# Replacements in a nanobody directed at a HicA family toxin

The target was a type II toxin-antitoxin system HicA family toxin from Anaerococcus.

Target sequence: MGNKVVKIIDKMRRQPNSISPDDAEKVLLELGFEPRTPRGSHKRFKRKSDGRWFTLVISKNPIKKYLVDEILDVVDES

Starting nanobody, numbered sequentially along the chain: QVQLVESGGGLVQAGGSLRLSCAASGSKLSLGYMGWYRQAPGKQRELVAAIISGIGIAYADSVKGRFTLSRDNAKNTVYLQMNSLKPEDTAVYYCNVSGRSDYWGQGTQVTVSS

This is the structural model for those sequences.
């Protein structure tokens, strides 16, 4: 898990327009987010440690850059 | 601002070893992501090894088992121990610290002769 997620985060920084929804989810899971009931093209995640929500729009592959930027903000808060 | 000081590059025979160092300094350091990239002539810059605090370490497949990334948090320094060097490892090696801002070293040449 950790080794693969590190490579995805590297790709997020270098190629932010090339990230699949599945890869974005792997990073969210590693950051402690857990999936909740989806709503259409929106996949929702909640992190129990701080109650933070994240909504991943999965209707497009690759996902939009702003979602990648938001995930990286969470990574950089560590 | 973050300043990166790279050292340890040079010329070495195939099969030899080098240890690269990258010391980060500056105000408000957030060193959650530190890594080494390399660029050989005519090729794109590629990831060699990176560490993300709280997540783990990744290596390029071509260096796995030969290179070891380590970090000294007290010194804000990452080390890349490069063993069993091959001519294919010849490249300019760049230290990177990423986060809210993206900082790169100027690069250090590693040349592996046969």

All structures described here, and every gain, loss or lack of effect, were estimated by computation rather than measured.

Mutant 1. S101N, in CDR3 of the nanobody, was predicted to leave binding essentially unchanged. Neither serine nor asparagine made a lasting contact with the target, so exchanging one polar group for another probably had little to act on. The starting design remained the baseline.

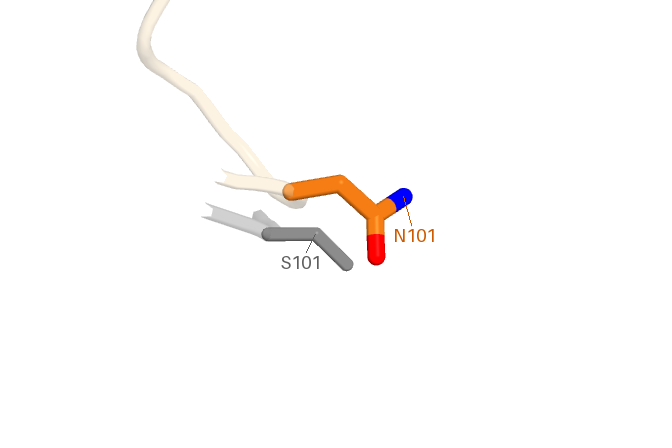
S101N, with the old side chain in gray and the new one in orange; target residues, blue in the close-ups, are too distant to be drawn here. Dashes in these pictures mark polar contacts in a single prediction; the description keeps to bonds found in a majority of the models.

Mutant 2. G99S, also in CDR3, was expected to neither help nor hurt. Glycine grazed target R13 and D76, whereas serine only brushed D76, and the neighboring binder S98 lost its hydrogen bond to target R14. The added hydroxyl found no steady partner, and the replacement was not kept.

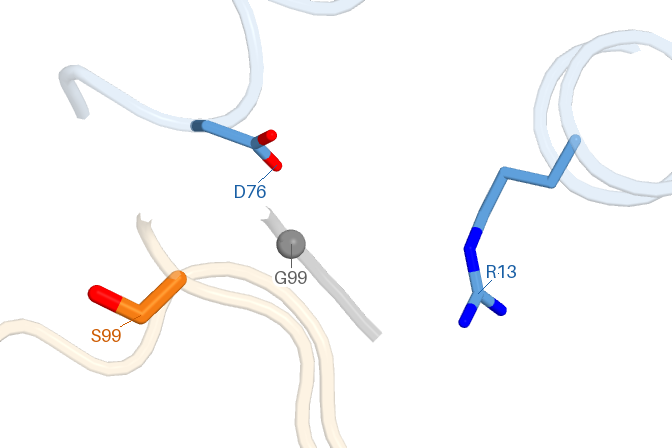
G99S beside target R13 and D76.

Mutant 3. The CDR3 replacement D102E was predicted to diminish binding. Aspartate had formed a salt bridge with target R14, but the mutant could not be placed reliably on the target. Since the charge was preserved, the longer side chain may have suited this particular binding geometry less well. The baseline kept D102.

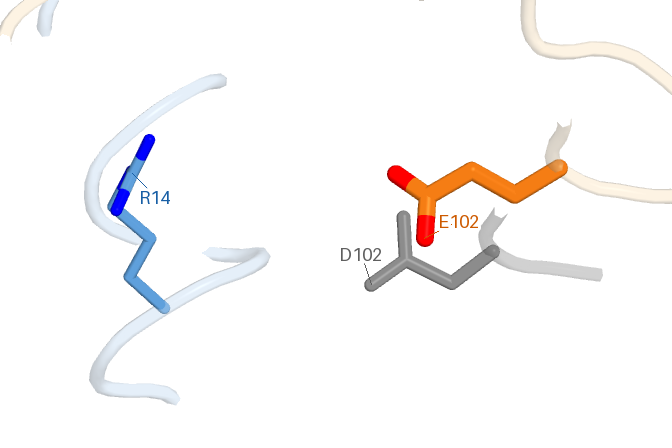
D102E with target R14.

Mutant 4. S98A in CDR3 was expected to enhance affinity and became the new baseline. Serine had rested against target R13 and hydrogen-bonded to R14, and alanine retained only the R13 contact. The hydroxyl was thus dispensable, and a small nonpolar group may have been easier to bury beside the arginine.

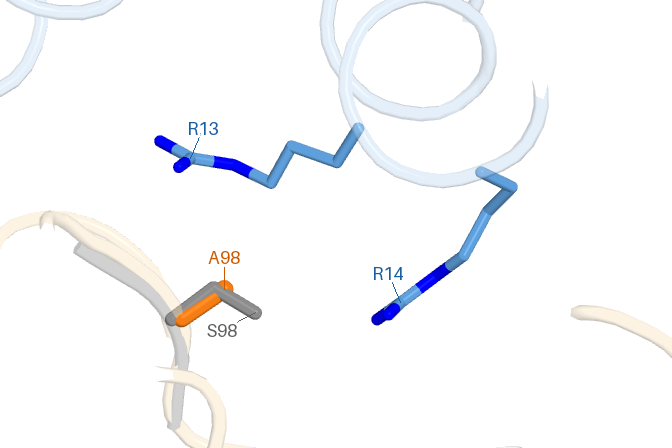
S98A next to target R13 and R14.

Mutant 5. A58G, in CDR2, was predicted to stabilize the complex and was carried forward. Alanine had lain against target V6 and K7, while glycine made only glancing contact with N3 and V6. These contacts did not explain the gain, although removing the methyl group may have let the backbone settle more comfortably against the target's N-terminal helix.

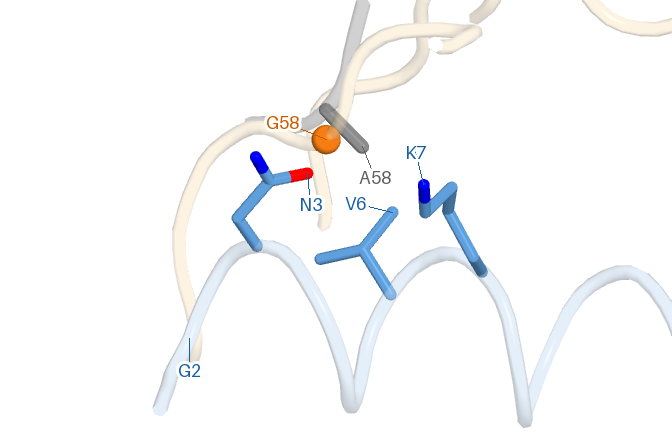
A58G with target G2, N3, V6 and K7.

Mutant 6. Y59F in CDR2 had no appreciable effect on predicted binding and was not adopted. The tyrosine's backbone had hydrogen-bonded to target N3, whereas phenylalanine only skimmed target K7. Neither that bond nor the ring hydroxyl appeared essential.

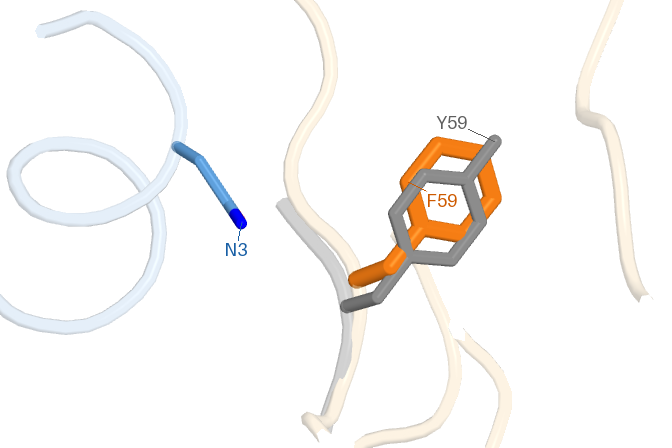
Y59F near target N3.

Mutant 7. G56S/Y59V/D102G, spanning CDR2 and CDR3, was predicted to destabilize the complex severely. In the baseline, G56 lightly touched target V6, the Y59 backbone bonded to target N3, and D102 paired with target R14. No dependable binding arrangement emerged for the mutant. Loss of the acidic group was a plausible contributor, but its effect could not be separated from the CDR2 changes, and all three replacements were discarded.

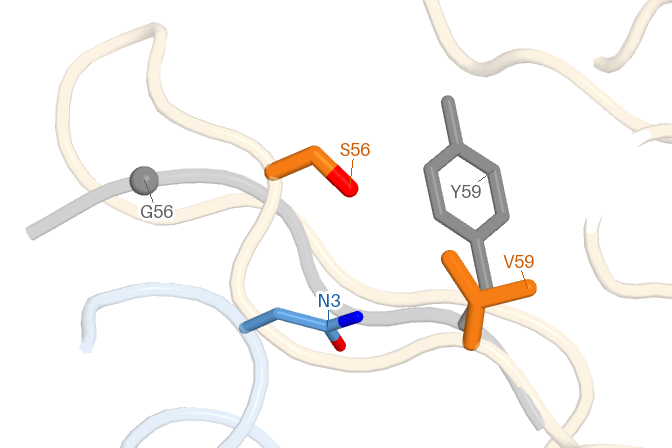
Y59V and G56S, overlaid on the earlier design's pose, with target N3.

Mutant 8. R100Y in CDR3 was expected to reduce affinity. Arginine had made marginal contact with target D76 and E77, and tyrosine held no persistent contact. An unfavorable approach between binder K64 and target K7 also disappeared, without rescuing the mutant. A positive charge near the acidic end of the target may have been useful even without close packing, and R100 was retained.

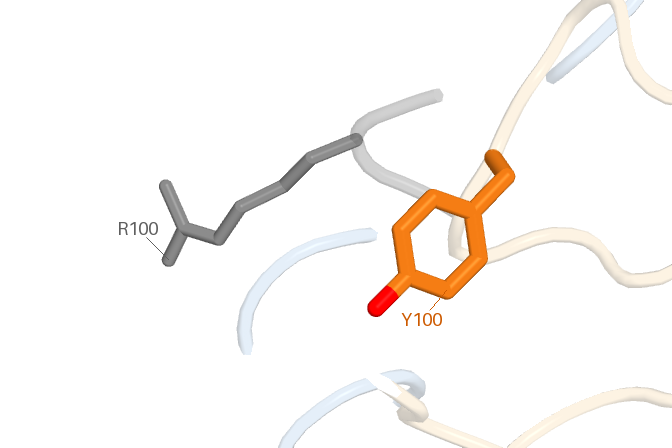
R100Y, with the old binder overlaid on the new pose and no target residue near enough to be drawn.

Mutant 9. I55G in CDR2 was predicted to boost binding and was taken as the baseline. Isoleucine had packed against target V5 and E30. Glycine made no stable contact, and the nanobody shifted on the target. Binder Y33 exchanged its hydrogen bond to target D10 for packing against the hydrophobic V6 and I9, and binder S30 bonded to the backbone of target D76. Binder Y37 and N96 lost their hydrogen bonds to target R14. The benefit probably came from this repositioning, which a smaller, more flexible residue may have allowed.

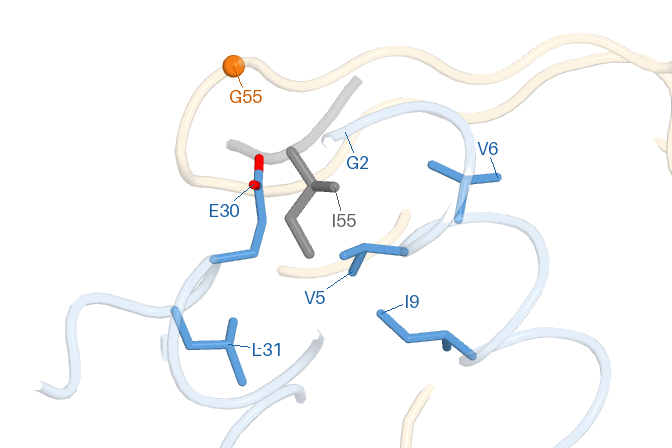
I55G with target G2, V5, V6, I9, E30 and L31.

Mutant 10. G99S, retested on the shifted baseline, was again predicted to be neutral. Glycine had only grazed target R13, L72, V75 and D76. Serine leaned on R13, bonded through its backbone to R13 and D76, and used its hydroxyl to reach D76 and the L72 backbone. Binder G32 and S53 gained hydrogen bonds to the backbones of target D76 and S78, respectively, and binder Y33 moved from target V6 to V75. However, binder S30 lost its bond to target D76 and binder Y37 its packing with target D10. The gains and losses may have offset each other, and the baseline was unchanged.

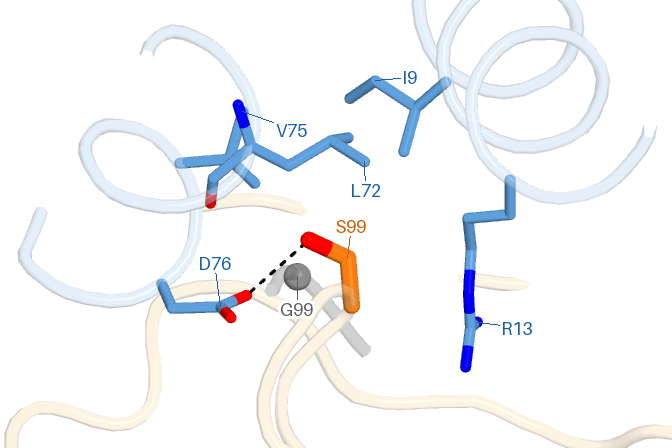
G99S among target I9, R13, L72, V75 and D76.

Mutant 11. S53G in CDR2 was expected to hurt considerably. Serine had sat against S78, the target's last residue, and with glycine the nanobody's placement became uncertain. The side chain may have supported this edge of the interface, or another glycine may have made an already glycine-rich loop too mobile. S53 was kept.

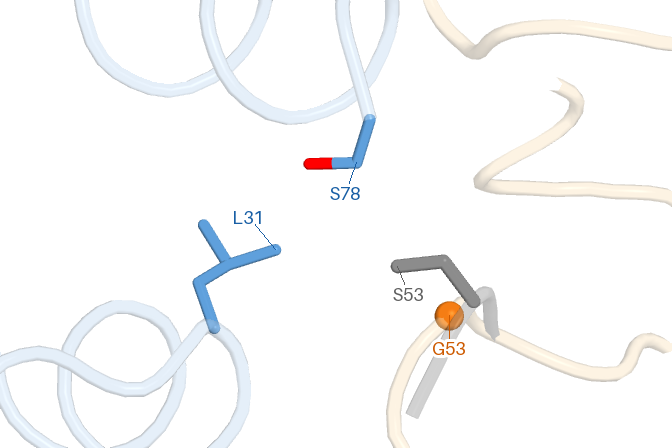
S53G beside target L31 and S78.

Mutant 12. D102S in CDR3 was predicted to diminish binding and was dropped. Since the shift, aspartate had formed its salt bridge with target R13 instead of R14. Serine reduced this to a hydrogen bond, and a new bond from the backbone of binder G99 to target D76 did not compensate. This suggested that the negative charge itself mattered opposite the arginine.

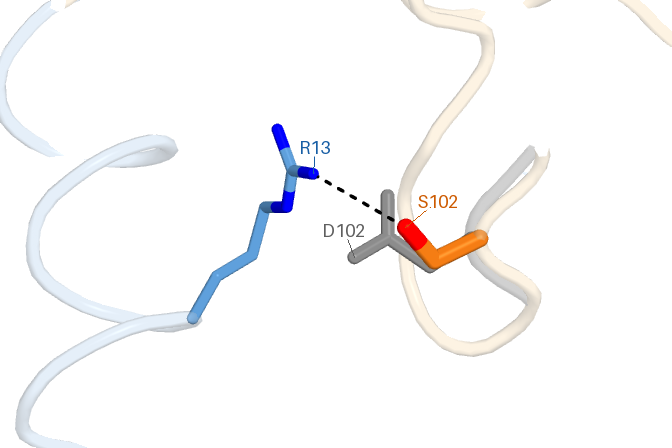
D102S with target R13.

Mutant 13. Y33W/G99S/D102E, in CDR1 and CDR3, was expected to enhance affinity, and all three replacements entered the baseline. The larger tryptophan ring preserved the packing against target V6 and I9 and extended it to V75. Where glycine had made only light contact, S99 rested on target R13 and hydrogen-bonded to R13, L72 and D76. E102 maintained the salt bridge with R13 and also lay against it.

Elsewhere, binder G32 and S53 bonded to the backbones of target D76 and S78, and binder Y37 gained packing with R13. Binder S30 lost its bond to target D76, while I52 and A98 stopped packing against target V5 and R13, respectively. Tryptophan was a plausible contributor, since G99S alone had been neutral, but it was never tested separately. D102E had been unfavorable alone, though only tested that way before the shift, so the gain could be assigned only to the combination.

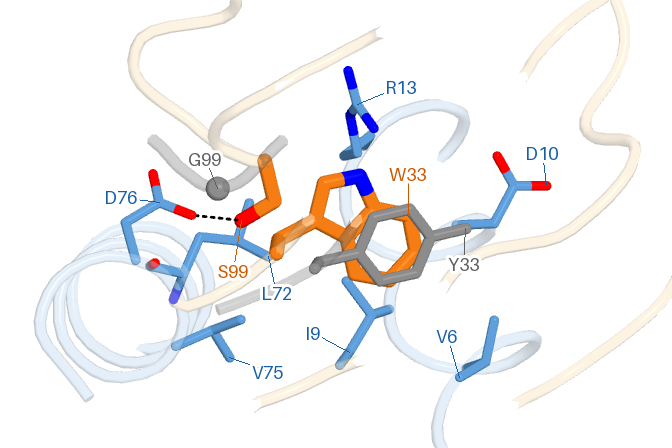
Y33W and G99S with target V6, I9, D10, R13, L72, V75 and D76.

Mutant 14. With G56A in CDR2, the predicted stability of the complex stayed about the same. Glycine had brushed target G2, V6 and E30. Alanine settled against G2, while binder I52 lost its packing with target E30. The exchange appeared roughly even, and G56 remained.

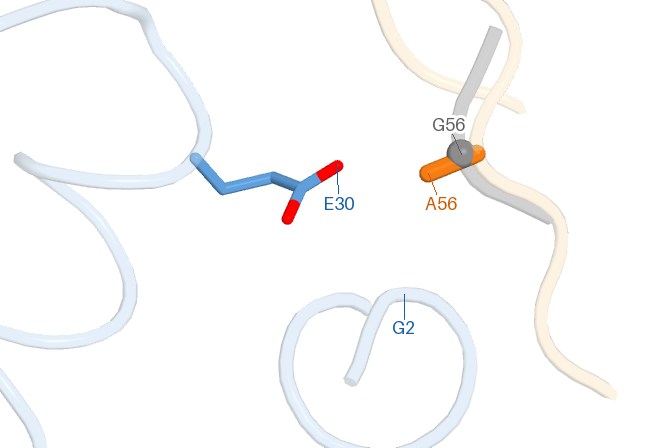
G56A near target G2 and E30.

Mutant 15. A98E in CDR3 was predicted to destabilize the complex strongly. Alanine by now packed against target D76. Glutamate contacted target R13 and formed a salt bridge with it, but also brought its negative charge close to D76. Binder W33 left target V75 and picked up D10 and R13, and binder Y37 lost its hydrogen bond and packing with R13. Repulsion and crowding probably outweighed the new ion pair, and the baseline kept alanine.

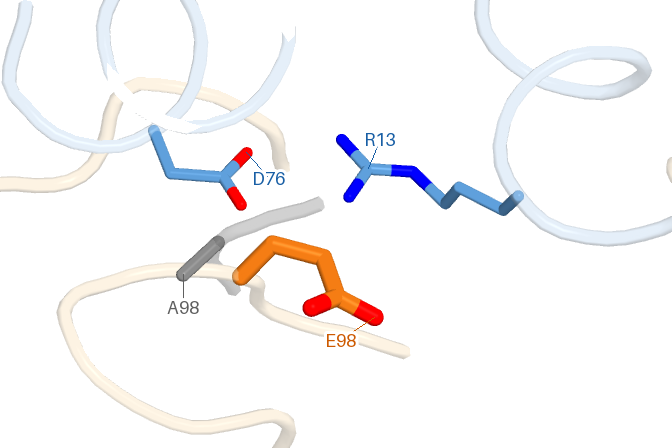
A98E with target R13 and D76.

Mutant 16. S101N, repeated on the current baseline, was expected to make little difference to affinity. The serine backbone now hydrogen-bonded to target D76, whereas asparagine only skirted D73 and D76. A new bond from binder R100 to the backbone of target D69 may have balanced that loss. The replacement was not carried forward.

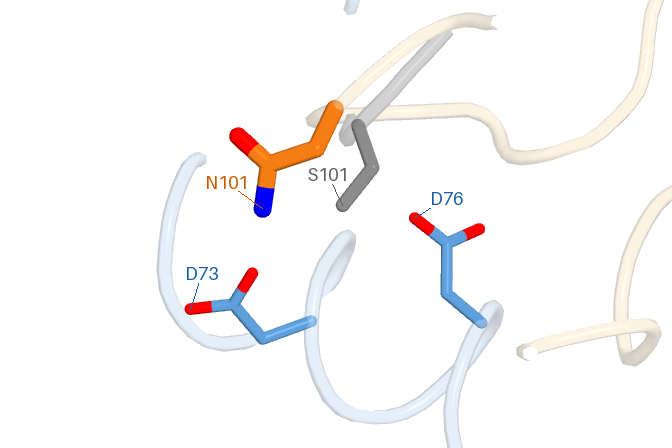
S101N beside target D73 and D76.

Mutant 17. W33A/G56A/A98G, with one replacement in each CDR, was predicted to diminish binding sharply and was rejected. Tryptophan had covered target V6, I9 and V75, but alanine scarcely reached V75. G98 gave up alanine's packing against target D76 for faint contact with R13 and D76. A56 made firmer contact than glycine with target E30, as binder I52 moved from E30 to I9. Backbone hydrogen bonds from binder G32 to target D76 and from binder S99 to target R13 were also lost. G56A alone had been neutral, which pointed to the truncations at 33 and 98 without distinguishing between them.

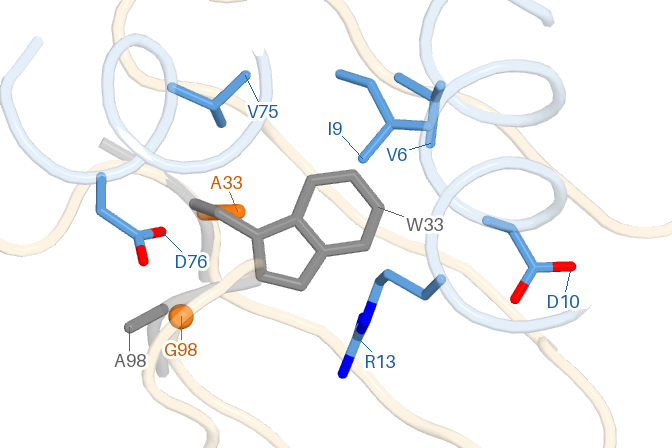
W33A and A98G with target V6, I9, D10, R13, V75 and D76.

The best design overall was mutant 13, which carried Y33W/I55G/A58G/S98A/G99S/D102E relative to the starting nanobody. It was predicted to bind far better than the start, and its interface was modelled with confidence.

Final sequence: QVQLVESGGGLVQAGGSLRLSCAASGSKLSLGWMGWYRQAPGKQRELVAAIISGGGIGYADSVKGRFTLSRDNAKNTVYLQMNSLKPEDTAVYYCNVASRSEYWGQGTQVTVSS

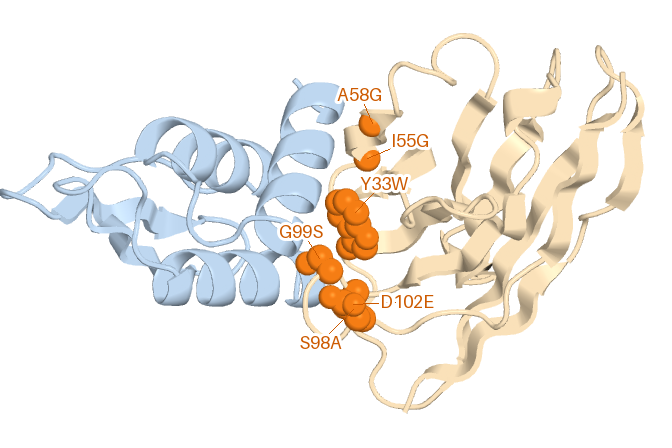
The whole final complex, with the target in pale blue, the binder in pale orange and the side chains that differ from the start as orange spheres.

Taken together, the predictions favored a binder that covered the target's hydrophobic V6, I9 and V75 with a large aromatic residue at position 33 and matched the surrounding charges. Target R13 was central, engaged by an acidic side chain at binder position 102 and by hydrogen bonds from Y37, N96 and S99. Arginine suited position 100, where it formed salt bridges with target D69 and D73 despite lying near K65. Target D76 was held by the binder's S99 hydroxyl and the backbones of G32 and residues 99 to 101, with a small nonpolar alanine at 98 alongside. In the framework, binder Y37 and L47 met target D10, and D61 paired with target K7, although these positions were never varied.

In CDR2, the predictions favored glycine at 55 and 58, near backbone hydrogen bonds from binder I57 and Y59 to target N3, and serine at 53 against target S78. They were indifferent to the conservative single replacements at 56, 59 and 101. They disfavored glycine at 53, loss of the charge at 100 or 102, trimming 33 and 98 together, and glutamate at 98, where reaching target R13 also placed a negative charge beside D76.